Scientist: The target is Cytoplasmic protein, with this sequence: MESESAIPDYIAAHKHCKNHRTEIENSELCGCFYCLSIFPPNEIDDWCNDGATAVCKCSIDSIIGSASGYPITKEFLLLMKNNWFGNA

The starting binder is: QTFREFILKNKPNISEEELEKAMFQGRSFMRMVERRMKELGLSSKEEKIEVAIALAKEHPEIEYAELFILYLKQ

This is the structural model for those sequences.
């Protein structure tokens, strides 16, 4: 098994924002790393990729769920935001 | 031509990490543009480019939005 070496958690978490409907539905909490909102999965009302990918009310498909194993906190989401978007 | 291929052509020395960022931002930006197009009832390529330019100004945190606009123009 090849392991990923030294990839920060906030980079590794990115694959959990697409094709993740089952993971979202099994999550207690979700967070968007674009607008930094945190909410339960039942508040998600928009899905793309034939229903496989959650879309935030802010219009970006940047939601991760707690079932991913990554922390759903403002701090962690901000690390993701700073990595995947600029700090304009 | 895909946006990935376009990025590599325009930034041949881009790191793998920056390429992943640019591809993600391109997809996010495209979705934002498409939502705004739908809200405004627009559909033409020229209208999409104008919407994209306006959205890029509103969202400087989407650093690769301007590169994506160049991609749309080709």
């Amino acid at each position: 098994m090849e392991s990923e070496s030294a990839i920060p958690d906030y980079i590794a978490a990115h694959k959990h924002c697409k094709n993740h409907r089952t993971e979202i539905e099994n999550s207690e909490l979700c967070g968007c790393f674009y607008c930094l909102s945190i909410f339960p999965p039942n508040e998600i009302d928009d899905w793309c990729n034939d229903g496989a990918t959650a879309v935030c009310k802010c219009s970006i498909d940047s939601i991760i769920g707690s079932a991913s194993g990554y922390p759903i906190t403002k701090e962690f989401l901000l690390l993701m935001k700073n990595n995947w978007f600029g700090n304009a | 031509q895909t946006f990935r291929e376009f990025i590599l052509k325009n930034k041949p020395n881009i790191s793998e990490e920056e390429l992943e960022k640019a591809m993600f931002q391109g997809r996010s930006f495209m979705r934002m543009v498409e939502r705004r197009m739908k809200e405004l009832g627009l559909s033409s390529k020229e209208e999409k480019i104008e919407v994209a330019i306006a959205l890029a100004k509103e969202h400087p945190e989407i650093e690769y939005a301007e590169l994506f606009i160049l991609y749309l123009k080709q």

Colleague: Every structure and binding outcome here is predicted, not measured.

Scientist: Is binding to the target enhanced by the binder mutation E61N?

Colleague: No, predicted binding is essentially unaltered. The loop residue E61 hydrogen-bonds to the target's Y34 and makes a backbone hydrogen bond with its G86. The shorter asparagine keeps Y34 but loses G86. New hydrogen bonds from binder S28 and R35 to target D61 and S59 may compensate. The starting sequence remains the working design.

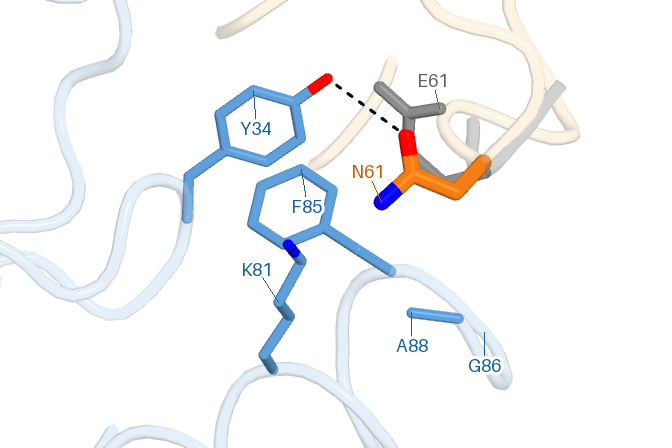
E61N is shown with the old side chain gray, the new one orange, and target residues including Y34, F85 and G86 blue. Dashes in these pictures mark polar contacts in a single prediction; the text goes by what most predictions agree on, which may be fewer bonds.

Scientist: True or false: I62Y strengthens binding.

Colleague: False; modelled binding is essentially unchanged. Isoleucine in this loop rests against the target's F85, and the larger tyrosine also reaches its Y34. However, binder Q25 and S28 lose contact with F85, so the ring may just trade some packing for other packing. I62 stays.

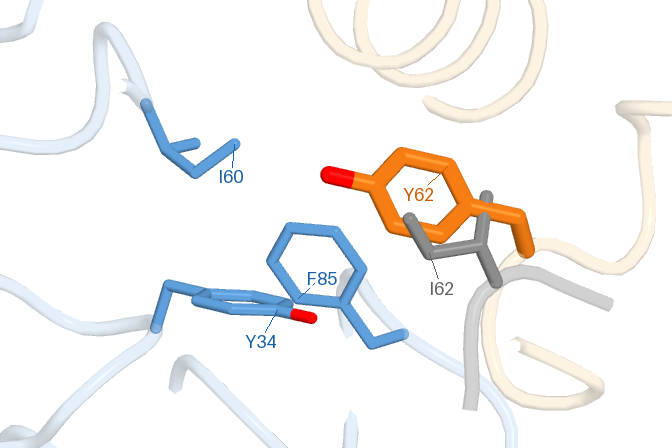
I62Y is shown with target Y34, I60 and F85.

Scientist: Is E66Q a gain-of-affinity mutation?

Colleague: No, predicted affinity is about the same, and it is not kept. Neither glutamate nor glutamine at this position in the binder's fourth helix makes a lasting target contact, which probably explains why removing the charge matters little.

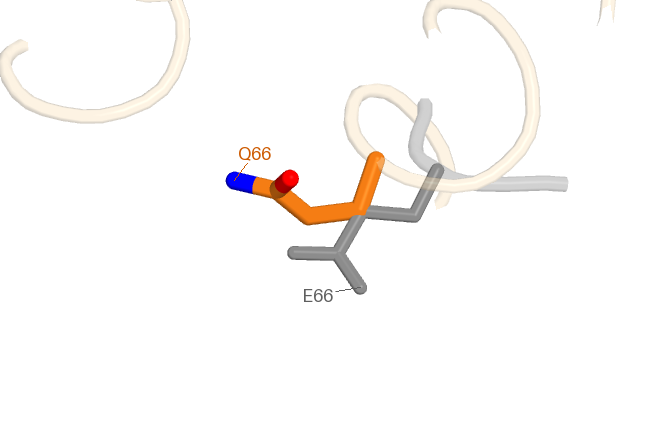
E66Q is shown with no target residue near enough to draw.

Scientist: Compare E46K with the working design: which binds more tightly?

Colleague: Neither; they look equivalent in the predictions. This reverses a charge in the binder's third helix, but neither side chain engages the target consistently, and the interface is undisturbed. E46 stays.

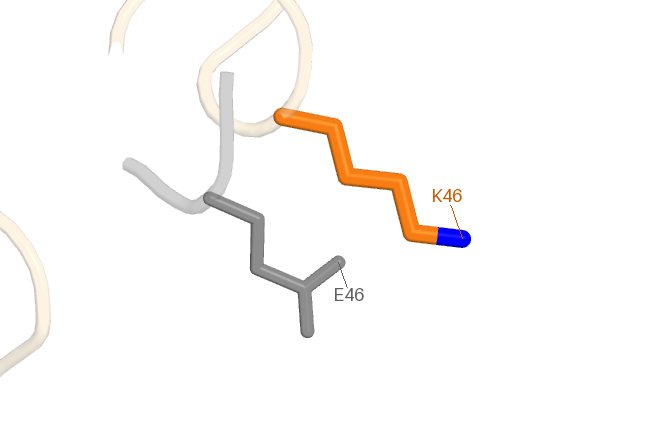
E46K is shown with no target residue within drawing range.

Scientist: Is binding enhanced by E17L?

Colleague: Yes, it is predicted to be enhanced. Glutamate here, in the binder's second helix, has no stable partner, whereas leucine packs against I11 in a target helix. A nonpolar side chain plausibly covers that isoleucine better than a charged one, extending the hydrophobic interface. E17L joins the working design.

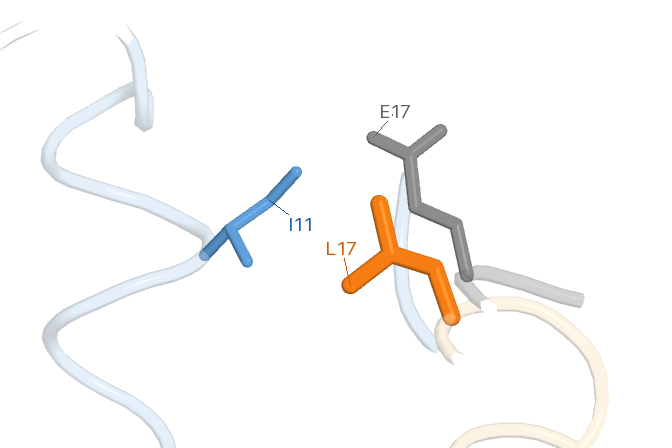
E17L is shown with target I11.

Scientist: True or false: E63N strengthens binding.

Colleague: False; computed binding hardly changes. Both residues at this loop position lie against the target's G86. Asparagine, whose amide can donate a hydrogen bond, adds one to the G86 backbone, and binder R35 gains one to target S59. These bring no evident benefit, so E63 stays.

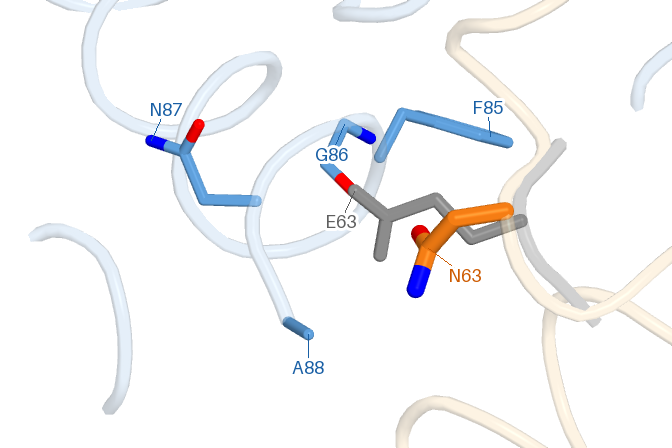
E63N is shown with target F85, G86, N87 and A88.

Scientist: Does I62T bring a gain in affinity?

Colleague: Yes, predicted affinity improves greatly. Isoleucine packs against the target's F85, while the smaller, more polar threonine only grazes it, and binder R31 gains contact with target I60. Those changes do not readily explain so large a gain, though threonine may let the loop settle more favorably. The working design now carries E17L+I62T.

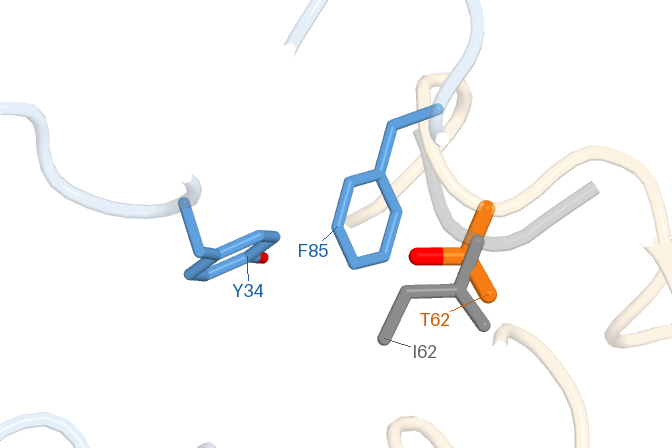
I62T is shown with target Y34 and F85.

Scientist: Which binds more tightly, the M32N variant or the working design?

Colleague: The working design, by a wide predicted margin. M32, in the binder's second helix, lies against the target's Y34 and I60. With asparagine, the binder cannot be placed reliably, so there are no new contacts to interpret. A short polar amide is probably a poor substitute for methionine against these hydrophobic side chains.

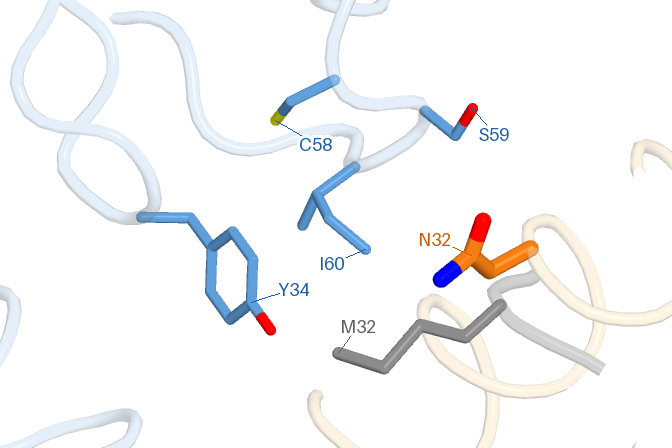
M32N is shown with target Y34, C58, S59 and I60.

Scientist: Does K21E enhance binding?

Colleague: No, predicted binding is sharply diminished. K21, also in the second helix, leans on the target's W84, and the glutamate variant has no dependable bound arrangement. Lysine's long hydrocarbon stretch and positive charge generally suit a tryptophan ring, so a shorter, negative side chain may be a poor match. K21 stays.

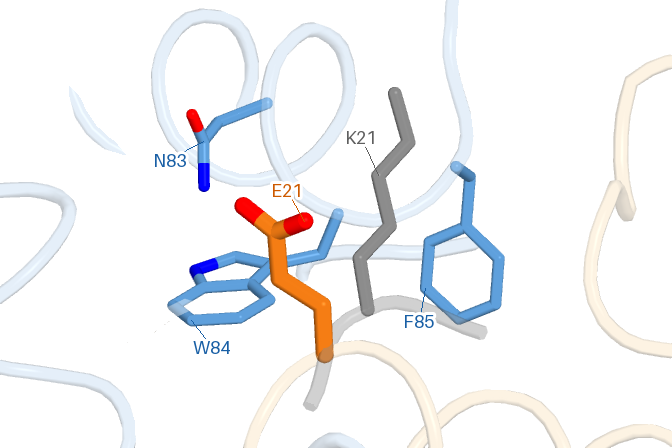
K21E is shown with target N83, W84 and F85.

Scientist: True or false: H59F strengthens binding.

Colleague: False; modelled binding gets much weaker. The binder's loop histidine hydrogen-bonds to target Y34. Phenylalanine has no ring nitrogen to do that and makes only glancing contact. Binder E61 also loses its packing against target Y34 and F85, suggesting that the histidine helps position the loop. H59 stays.

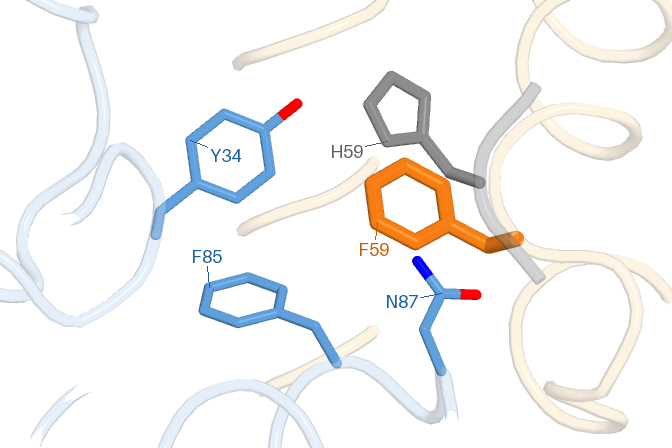
H59F is shown with target Y34, F85 and N87, with the old binder overlaid on the new pose.

Scientist: Is E61Q a gain-of-affinity mutation?

Colleague: No, it greatly reduces predicted affinity and is dropped. Glutamine hydrogen-bonds to the target's K81, giving up glutamate's hydrogen bonds to target Y34 and G86 and its packing against Y34 and F85. Losing that attachment seems a likelier cause than charge alone, since neutral asparagine keeps Y34 and is tolerated, albeit in the starting design.

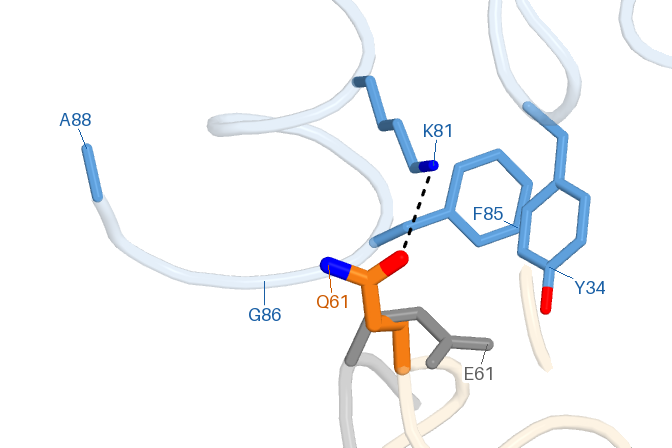
E61Q is shown with target residues including Y34, K81, F85 and G86.

Scientist: Between T62L and the working design, which binds more tightly?

Colleague: The working design is expected to bind far more tightly. Leucine makes fuller contact with target F85 than threonine does, but neighboring binder E61 loses its backbone hydrogen bond to target G86 and its packing against Y34. Isoleucine, tyrosine and leucine are all bulkier than threonine, so extra size here may compromise the loop's fit.

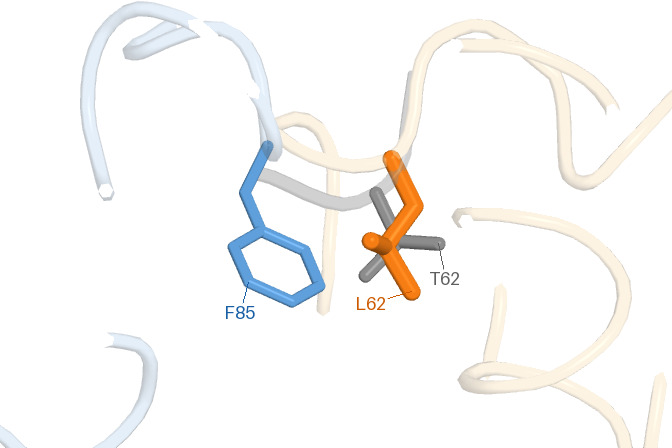
T62L is shown with target F85.

Scientist: Is binding enhanced in the E61D variant?

Colleague: No, computed binding is greatly diminished. Aspartate keeps the charge but is a methylene shorter. It touches the target's N87 in place of Y34, F85 and G86, and binder E63 also leaves G86. Negative charge is apparently insufficient, yet length cannot be the whole story either, given the similarly short asparagine. E61 stays.

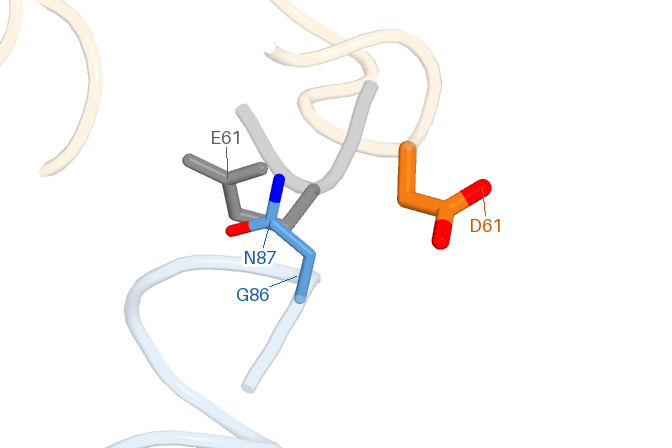
E61D is shown with target G86 and N87, with the old binder overlaid on the new pose.

Scientist: True or false: M32R strengthens binding.

Colleague: False; predicted binding gets far weaker, and no trustworthy placement of the binder emerges. Arginine is long and flexible like methionine, but brings a charge to the position that meets target Y34 and I60. Together with M32N, this suggests a need for nonpolar character as opposed to mere reach. M32 stays.

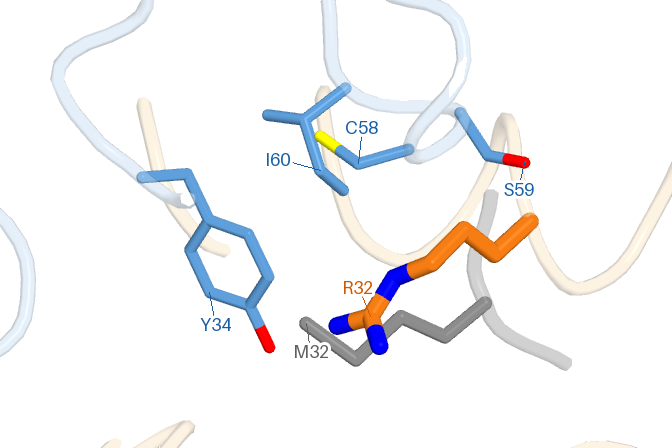
M32R is shown with target Y34, C58, S59 and I60.

Scientist: Does K21S raise affinity?

Colleague: No, it lowers predicted affinity substantially, so K21 stays. Serine still touches the target's W84 and even hydrogen-bonds to its backbone, while binder E61 loses contact with target F85. The contacts explain the size of the drop poorly, though both replacements at this position fit a preference for lysine's long, positive side chain.

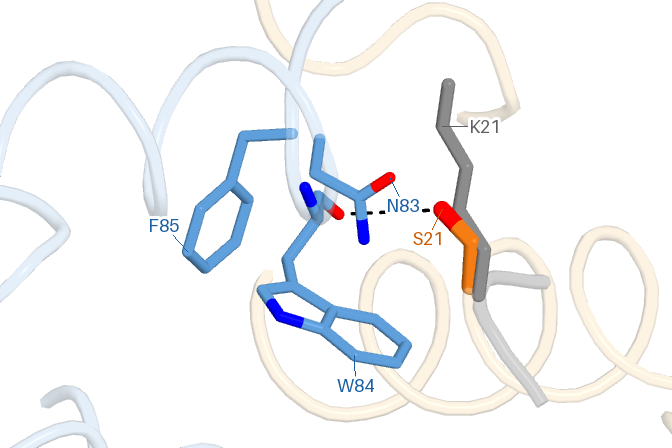
K21S is shown with target N83, W84 and F85.

Scientist: Compare F24H with the working design: which binds more tightly?

Colleague: The F24H variant, according to the predictions. In the second helix, phenylalanine packs against the target's H14, F33 and F85. Histidine keeps those contacts and adds hydrogen bonds to target H14 and S62, so a polar ring seems to suit this partly aromatic, partly polar pocket. Nearby shifts may also matter: binder R31 moves its salt bridge from target D61 to D46, binder R27 meets D61, and binder R35 loses its hydrogen bond to the target's K57 backbone. F24H is carried forward.

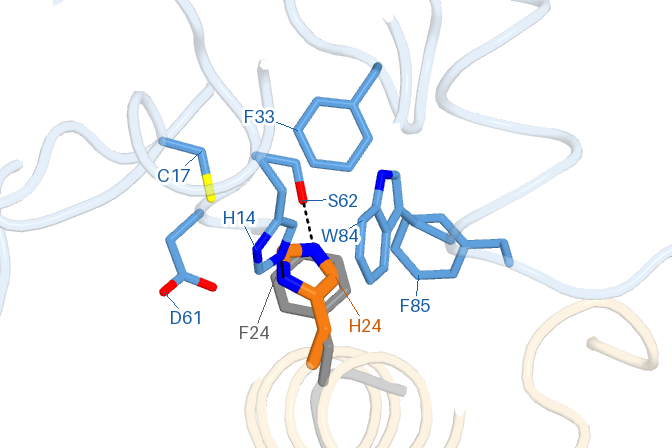
F24H is shown with target residues including H14, F33, S62 and F85.

Scientist: Is binding enhanced by E63I?

Colleague: No, modelled binding is diminished. Isoleucine contacts the target's G86 as glutamate does, and binder R35 regains its bond to the target's K57 backbone, so the contacts offer no clear cause. Since asparagine is tolerated in an earlier background, this loop position may prefer a polar residue. E63 stays.

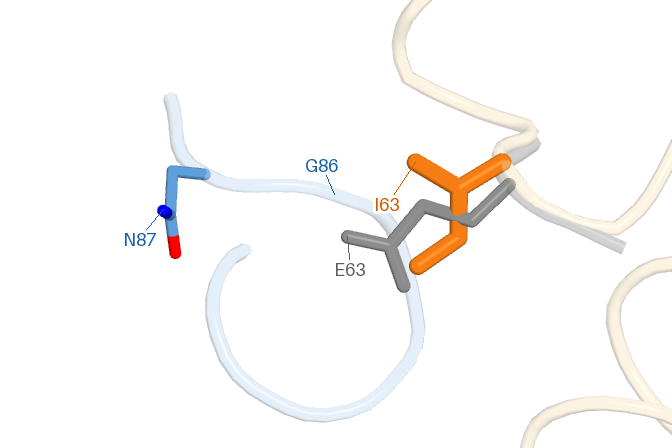
E63I is shown with target G86 and N87.

Scientist: True or false: with F24H in place, M32N strengthens binding.

Colleague: False; predicted binding again gets much weaker. This time asparagine hydrogen-bonds to the side chain and backbone of target S59, but methionine's packing against target Y34 and I60 is gone. Binder H24 also loses its bond to target S62, and binder R31 its salt bridge to target D46. The new polar contacts apparently cannot replace what is lost, and M32 stays.

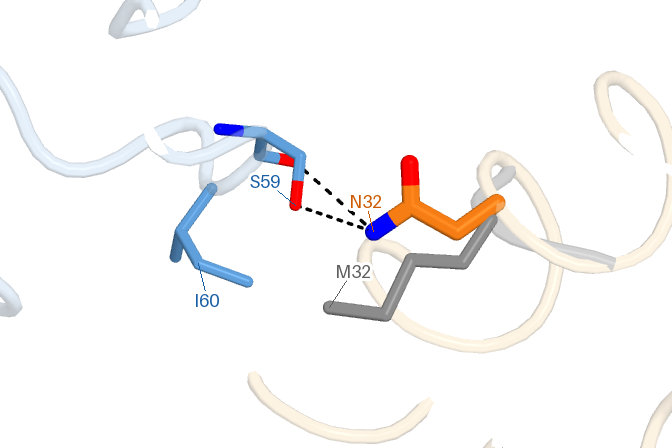
M32N is shown with target S59 and I60, with the old binder overlaid on the new pose.

Scientist: Which design is best overall?

Colleague: E17L+I62T+F24H, which is predicted to bind far better than the start and has a confidently modelled interface. Its sequence is: QTFREFILKNKPNISELELEKAMHQGRSFMRMVERRMKELGLSSKEEKIEVAIALAKEHPETEYAELFILYLKQ

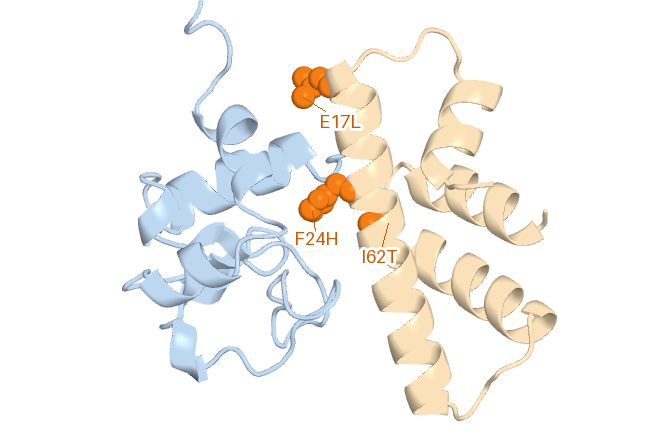
The whole final complex is shown with the target pale blue, the binder pale orange, and the side chains changed by E17L+I62T+F24H as orange spheres.

Scientist: What does this target want from a binder?

Colleague: The predictions favor an interface carried by the binder's second helix and the loop from 59 to 63. Along the helix, they favor nonpolar L17 against target I11 and W84, long, positive K21 against W84, and nonpolar M32 against target Y34 and I60. Position 24 does best with a ring that can also hydrogen-bond to target H14 and S62. Binder R27 and R31 form salt bridges with target D61 and D46, and binder Q25 and R35 bond to the target's backbone, though no variant tests these directly.

In the loop, the predictions favor H59 and E61 hydrogen-bonding to target Y34, a small threonine at 62 beside target F85, and probably a polar residue at 63. They disfavor polar or charged replacements at 32, glutamate or serine at 21, bulk at 62, and changes that detach the loop from Y34, even conservative ones. An added hydrogen bond looks most useful when the existing packing survives alongside it.